User: How can a nanobody grip a surface where aromatic rings sit among threonine hydroxyls and charged side chains? It has to cover the greasy parts without leaving polar groups buried and unpaired. The target is a DUF397 domain-containing protein from Natrialbaceae.

Target sequence: MSQSRTQRVRGRSPPDREDGWQVTTVPRRTTNDSGAAVCAVTGATVPLEETHYFVTLRKPTPGRHQPPEFDHLVVAEGALGELDEWLEDD

Starting nanobody: QVQLQESGGGLVQPGGSLRLSCAASGFTIGDYFMSWVRQAPGEGREWVSSIVAGEDETYYADSVKGRFTIARDNVKNTLYLLMDSLKSDDTAVYYCAKWNVYDSGPGAYDYWGQGTQVTVSS

Here is the predicted structure of the unmutated complex.
């Protein structure tokens, strides 16, 4: 199965935004939320009630009185194999 | 109908401990990125700690690392902040906050609790 691949992507950067964002974790998620998001890798609509990945991103250290910079990507369950190729190598 | 209610604050001496609770309703707490943020009088908000949706990965501000622990109980739908070795600089109103599922931008919390006061004084 592909669970070991998600651990390989920690520290890598998404190509769709400015420098400094790094993947911290790739949790597999299913929610009771009836909404949808757009898969970052494929552009497909992802119902949030269906299994997907909620990739967490962090940008390096903010100052004491500034909130930390976190962001997220939604990745469709079937796009996990493409995530590895979509992310930038470091 | 999303609601967050903090509790557990109070007056404590330096070196003391407190456990803050944040009871969530209207959503399943384990499905969302959740954070504790604090605000001292006359200062801006300061991020304290976060826990990742769907997993137990946690993050801490440098000022609290090693002293504070974030945790959640999915059965009680409650987020916790366990605070040890408290210092006067920890005096603040502590808020829990829920991240917006649909926001692709940084720092986008869509719901905040009313806060609970923590006062550390000798």
């Amino acid at each position: 199965m592909s669970q070991s691949r998600t651990q390989r992507v920690r520290g890598r950067s998404p190509p769709d935004r400015e420098d400094g964002w790094q993947v911290t974790t790739v949790p597999r998620r299913t929610t009771n939320d009836s909404g949808a998001a757009v898969c970052a890798v494929t552009g497909a609509t992802v119902p949030l009630e269906e299994t997907h990945y909620f990739v967490t991103l962090r940008k390096p250290t903010p100052g004491r009185h500034q909130p930390p910079e976190f962001d997220h990507l939604v990745v469709a369950e079937g796009a996990l194999g493409e995530l590895d190729e979509w992310l930038e190598d470091d | 109908q999303v609601q967050l209610q903090e509790s557990g604050g109070g007056l404590v001496q330096p070196g003391g401990s407190l456990r803050l609770s944040c009871a969530a309703s209207g959503f399943t707490i384990g499905d969302y990125f959740m954070s504790w943020v604090r605000q001292a009088p006359g200062e801006g908000r300061e991020w304290v700690s976060s826990i990742v949706a769907g997993e137990d990965e946690t993050y801490y501000a440098d000022s609290v690392k090693g002293r504070f622990t974030i945790a959640r109980d999915n059965v009680k739908n409650t987020l916790y902040l366990l605070m040890d070795s408290l210092k006067s600089d920890d005096t603040a109103v502590y808020y829990c906050a829920k991240w917006n599922v649909y926001d692709s931008g940084p720092g986008a919390y869509d719901y905040w609790g009313q806060g609970t006061q923590v006062t550390v004084s000798s």

Reply: All structures and binding outcomes here are predictions from modelled complexes, not measurements. At the start, the binder's Phe33, Trp47, Tyr59 and Trp99 gather around target Phe70, on a strand. CDR2 also meets target Thr24, Thr25 and Pro27, while CDR1 lies along the loop from Arg29 to Asp33.

User: The first step is F33W, in CDR1, where Phe33 rests against target Phe70 and His72. Is complex formation favoured or disfavoured?

Reply: Disfavoured, by prediction. The variant cannot be placed reliably on the target, so its contacts are unknown. The larger indole may crowd a space that fits a phenyl ring.

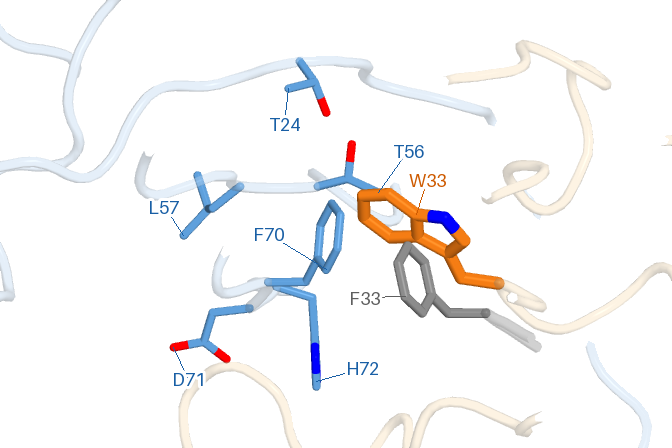
F33W, with the old side chain gray, the new one orange and target residues blue, including Thr56, Phe70 and His72. In every panel, a dashed line is a polar contact in that particular model; the text goes by what most predictions agree on, which may be fewer bonds.

User: Ala53 in CDR2 touches target Phe54, and Tyr102 in CDR3 touches target Leu48. What happens to binding with A53K and Y102R together?

Reply: Predicted binding decreases, and no dependable arrangement emerges. Both edits put positive charge beside hydrophobic partners, which could be costly, but their effects cannot be separated.

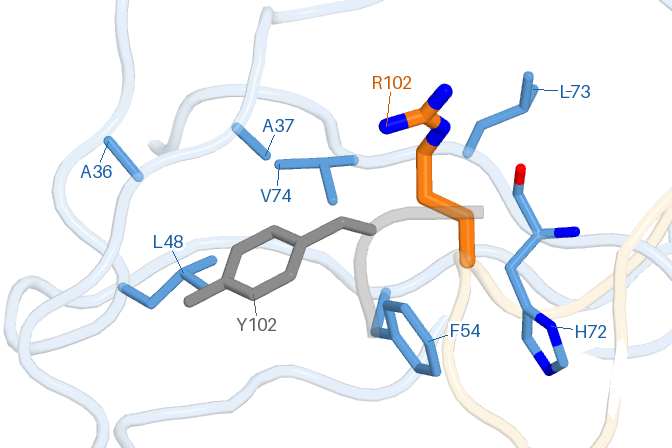
Y102R laid onto the earlier design's pose, near target Leu48, Phe54 and Val74.

User: Tyr32 in CDR1 hydrogen-bonds to target Asp33. Tighter or looser binding after Y32K?

Reply: Looser, as modelled. A salt bridge might seem available, but there is no trustworthy pose to show one. A flexible lysine may be a poor substitute for a ring that holds its hydroxyl in place.

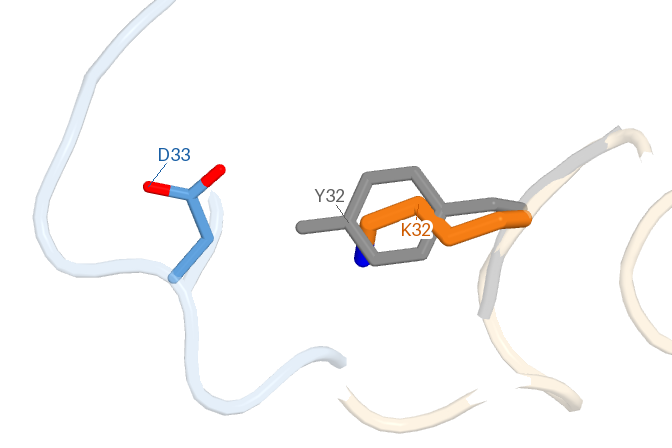
Y32K overlaid on the earlier design's pose, with target Asp33.

User: Asp31 in CDR1 contacts target Thr31, and its backbone hydrogen-bonds to target Arg29. Would D31I bind less well than the best design so far?

Reply: No, it is predicted to bind about as well. Ile31 lies against both residues without the hydrogen bond, so added packing may offset that loss. The starting design stays in place.

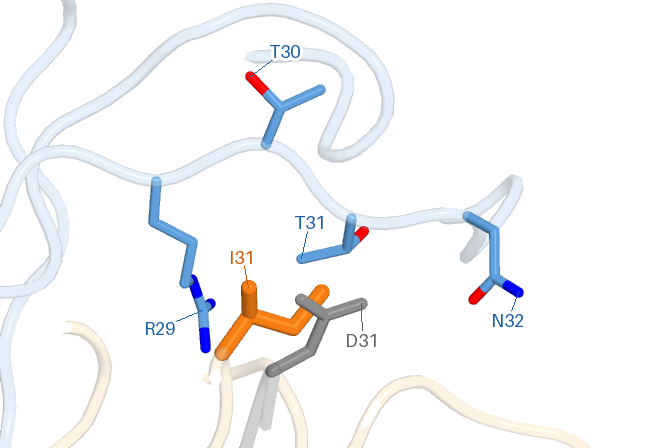
D31I beside target Arg29, Thr30, Thr31 and Asn32.

User: Val52 in CDR2 sits against target Thr25. How does binding shift, if at all, with V52D?

Reply: It shifts sharply upward in the prediction. Asp52 hydrogen-bonds to target Thr25 and Thr56 and touches Pro27. A carboxylate can accept bonds from both hydroxyls, which valine cannot, and that probably explains the gain. Binder Trp99 also picks up target Phe54, and binder Val101 reaches target Asp33. V52D is carried forward.

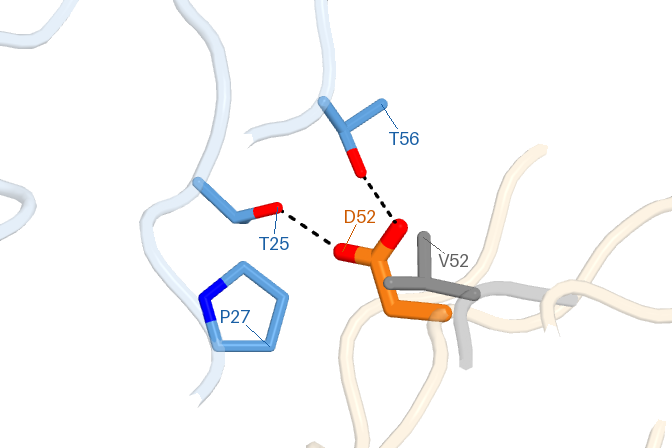
V52D among target Thr25, Pro27 and Thr56.

User: Asp52 now bridges those threonines, while Trp99 in CDR3 contacts target Phe54, Phe70, Asp71 and His72, hydrogen-bonding to the histidine. What are D52S and W99Y together likely to do?

Reply: They are expected to diminish binding. Ser52 only grazes Thr25, and Tyr99 keeps just its packing against His72. Both replacements may be too small to span the old partners, though either could account for the loss.

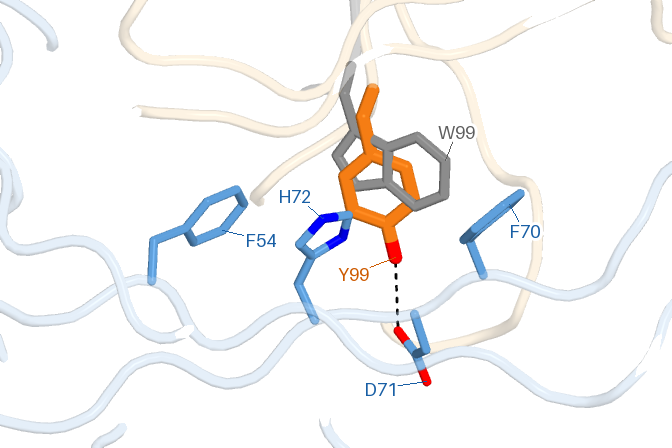
W99Y with target Phe54, Phe70, Asp71 and His72.

User: Asp103 in CDR3 leans on target His72 and Leu73. Does D103G favour or disfavour the complex?

Reply: The prediction favours it. Gly103 only brushes target Phe54, Asp71 and His72, so new contacts do not explain the gain. Removing a charge near Asp71, or freeing the backbone, might help. D103G joins V52D in the best design so far.

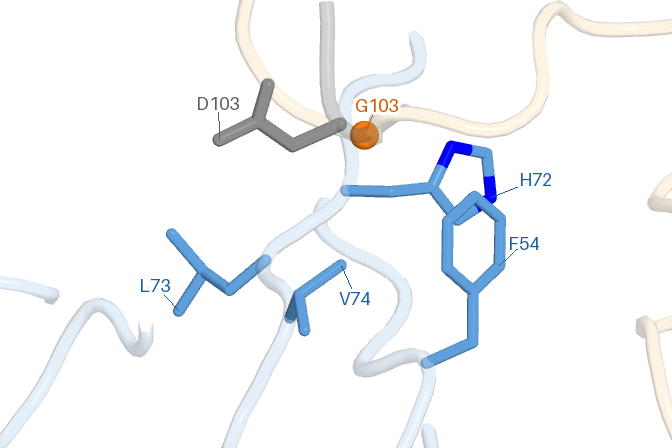
D103G near target Phe54, His72, Leu73 and Val74.

User: In that design, binder Ala53 touches target Arg29. What happens with A53E?

Reply: Computed binding decreases greatly. Glu53 lies against target Arg29 and Phe54 but forms no salt bridge. Its carboxylate probably gives up water beside the aromatic ring and gets little in return.

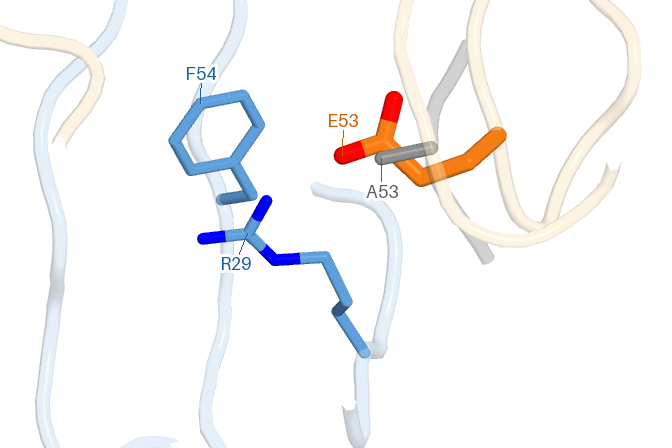
A53E with target Arg29 and Phe54.

User: Gly54 in CDR2 skims target Arg28, and binder Trp99 still spans target Phe54, Phe70, Asp71 and His72. Tighter or looser after G54D with W99M?

Reply: Much looser, by prediction. Asp54 touches target Pro27 and hydrogen-bonds to the Arg28 backbone, while binder Glu55 loses Pro27. Met99 retains only Phe70. Losing the broad indole is a plausible cause, but replacing the glycine may matter too.

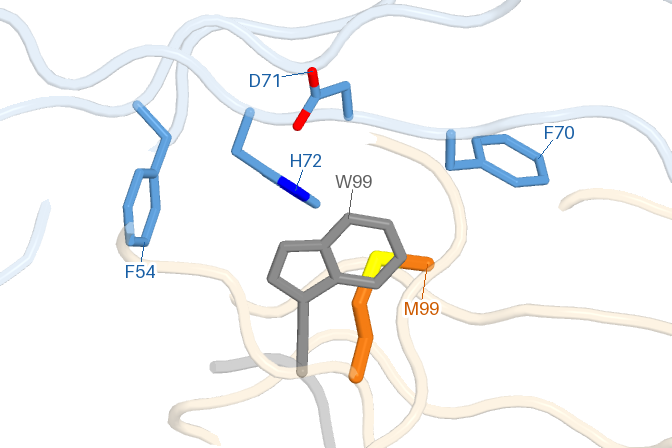
W99M beside target Phe54, Phe70, Asp71 and His72.

User: Ser50 in CDR2 hardly reaches target Phe70. Would S50Y bind less well than the best design so far?

Reply: Yes, far less well in the model. Tyr50 hydrogen-bonds to target Thr24 and meets Phe70, but binder Tyr59 loses those very contacts, and Trp99 loses target Phe54. The new ring seems to displace a neighbour that already did the job.

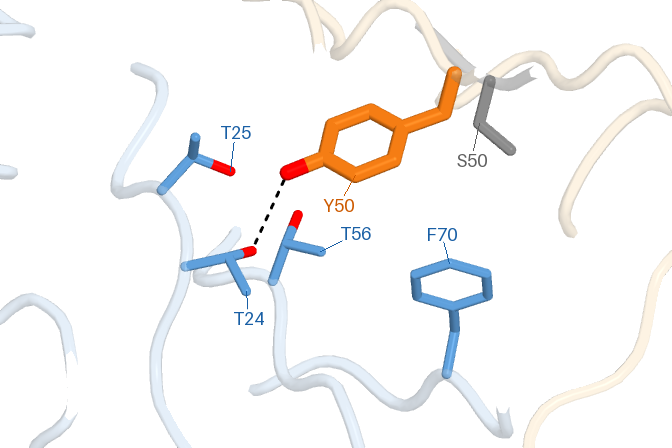
S50Y among target Thr24, Thr25, Thr56 and Phe70.

User: Binder Asp31 touches target Thr31, and binder Asp52 bonds to target Thr25 and Thr56 beside Pro27. How does binding shift with D31Y plus D52I?

Reply: Steeply downward, as computed, with no reliable placement. Isoleucine cannot hydrogen-bond to the threonines, which fits the earlier advantage of aspartate over valine, although Tyr31 may contribute.

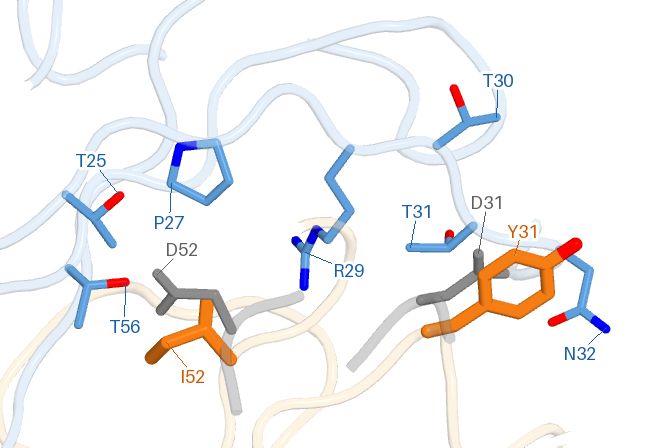
D31Y and D52I with target Thr25, Pro27, Arg29, Thr31 and Thr56.

User: Tyr59 in CDR2 hydrogen-bonds to target Thr24 and Thr25 and rests on Phe70. What's Y59E likely to do?

Reply: It is expected to diminish binding severely. Glu59 forms salt bridges with target Arg10 and Arg58 and touches Thr24, but the threonine bonds and Phe70 contact disappear. Binder Trp99 also loses target Phe54 and Asp71. The ion pairs apparently cannot repay the lost fit.

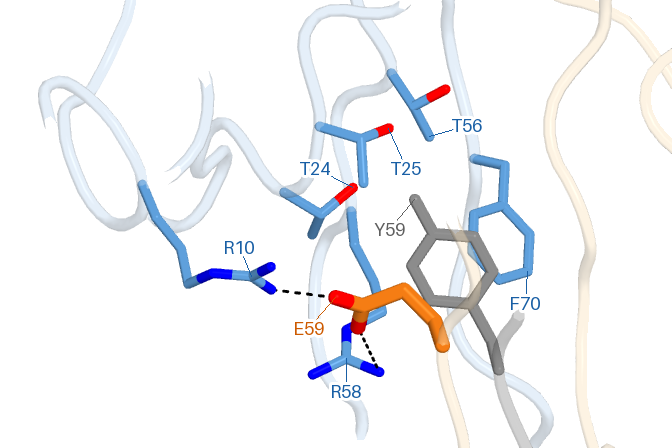
Y59E with target Arg10, Thr24, Thr25, Arg58 and Phe70.

User: Val101 in CDR3 contacts target Asp33 and Leu48, and its backbone bonds to target Arg29. Is the complex favoured or disfavoured by V101W?

Reply: Strongly disfavoured, in the prediction. Trp101 instead lies against target Phe54, His72, Leu73 and Val74 and hydrogen-bonds to Asp71, while binder Trp99 loses Phe54 and Asp71. The bulky ring appears to abandon valine's site and compete with Trp99.

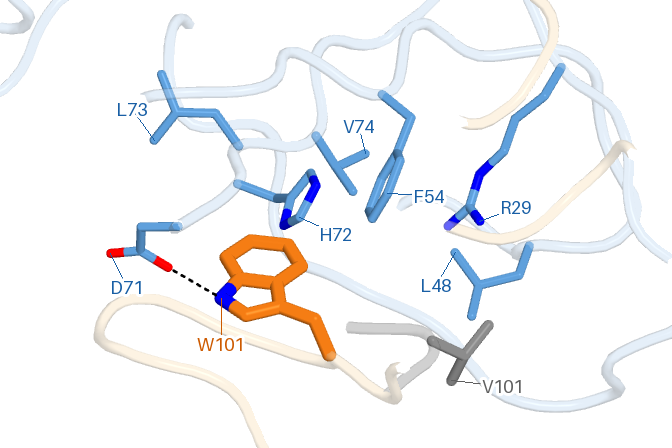
V101W among target Arg29, Leu48, Phe54, Asp71 and His72.

User: What happens with S50K, at the binder serine that just grazes target Phe70?

Reply: Predicted binding falls a long way, and the pose is too uncertain to read. Taken with S50Y, this suggests little room for a large side chain, and burying lysine's charge could add to the cost.

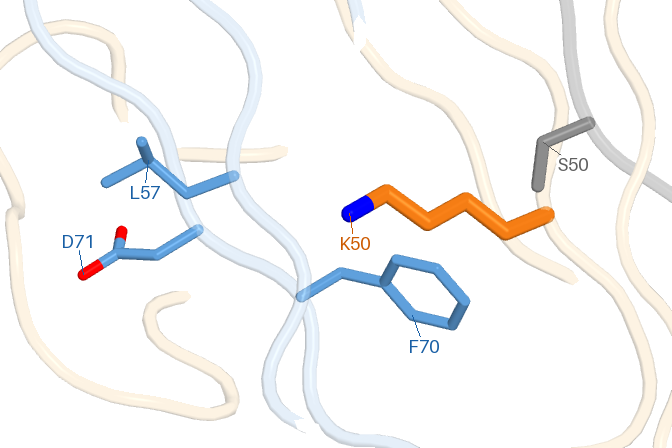
S50K near target Leu57, Phe70 and Asp71.

User: Ser104 in CDR3 hydrogen-bonds to target Arg17 and the backbone of His72. Tighter or looser after S104G?

Reply: Looser, as modelled. Both bonds give way to one from the Gly104 backbone to target Asp71, and binder Trp99 loses target Phe54 and Asp71. The serine probably helps position the loop.

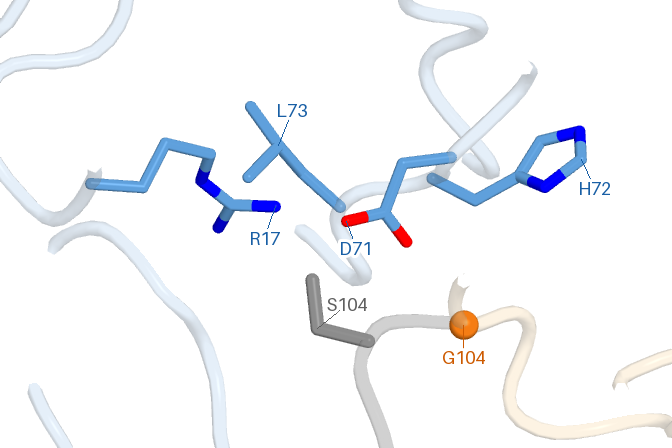
S104G with target Arg17, Asp71, His72 and Leu73.

User: Binder Asp31 touches target Thr31, and binder Ala53 touches target Arg29. Would D31S with A53V bind less well than the best design so far?

Reply: No, it is predicted to bind better. Ser31 meets target Arg29 and hydrogen-bonds to the Thr30 backbone, while Val53 nestles against target Pro27, Arg29 and Phe54. The new bond, the fuller nonpolar packing or both could be responsible. Both edits are kept.

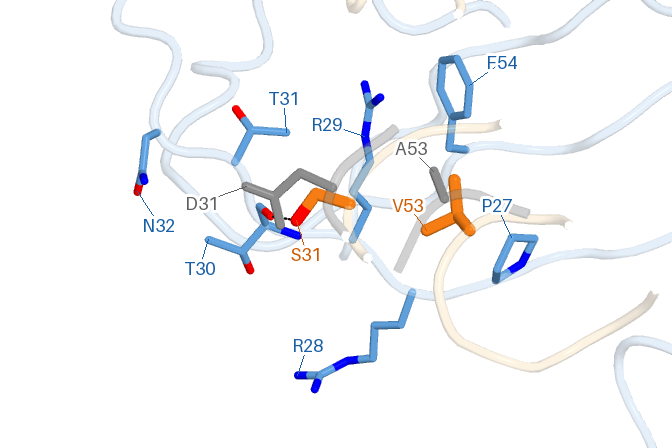
A53V and D31S with target Pro27, Arg29, Thr30, Thr31 and Phe54.

User: The backbone of Gly105 in CDR3 hydrogen-bonds to target Asp71. How does binding shift, if at all, with G105E?

Reply: It hardly shifts in the prediction. Glu105 loses that bond and makes only glancing contact with Asp71, so the contacts do not explain why it is tolerated. The edit is not kept.

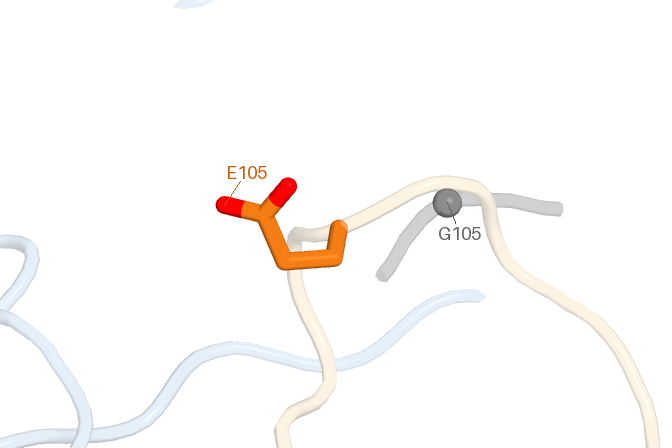
G105E, with the old binder laid onto the new pose and no target residue close enough to draw.

User: Which design ranks highest overall?

Reply: The one carrying D31S, V52D, A53V and D103G. It is predicted to bind far better than the start, with a confidently modelled interface.

Its sequence: QVQLQESGGGLVQPGGSLRLSCAASGFTIGSYFMSWVRQAPGEGREWVSSIDVGEDETYYADSVKGRFTIARDNVKNTLYLLMDSLKSDDTAVYYCAKWNVYGSGPGAYDYWGQGTQVTVSS

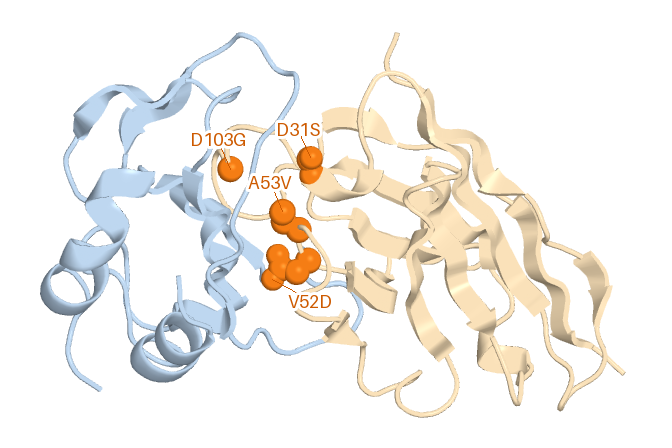
The whole final complex, with the target pale blue, the binder pale orange and the side chains that differ from the start as orange spheres.

User: What does this target want from a binder?

Reply: The predictions favour an aromatic core with well-placed polar partners. Binder Phe33, Trp47, Tyr59 and Trp99 surround target Phe70, with Phe33 and Trp99 also covering His72 and Tyr59 bonding to Thr24. The clearest single gain comes from aspartate at binder position 52, pairing with target Thr25 and Thr56.

Around that core, they favour compact binder residues: Ser50, Val101, Gly103, Ser104 and, judged only as a pair, Ser31 and Val53. Binder Glu57 forms a salt bridge with target Arg10, and binder Tyr102 covers target Leu48, though neither is varied alone.

They argue against extra bulk at binder positions 33, 50 and 101, glutamate at 53, and trading Tyr32 or Tyr59 for the charged residues tried. Replacing Trp99 also looks risky, on the evidence of paired edits. New contacts are a poor bargain in these models when they displace a neighbour's.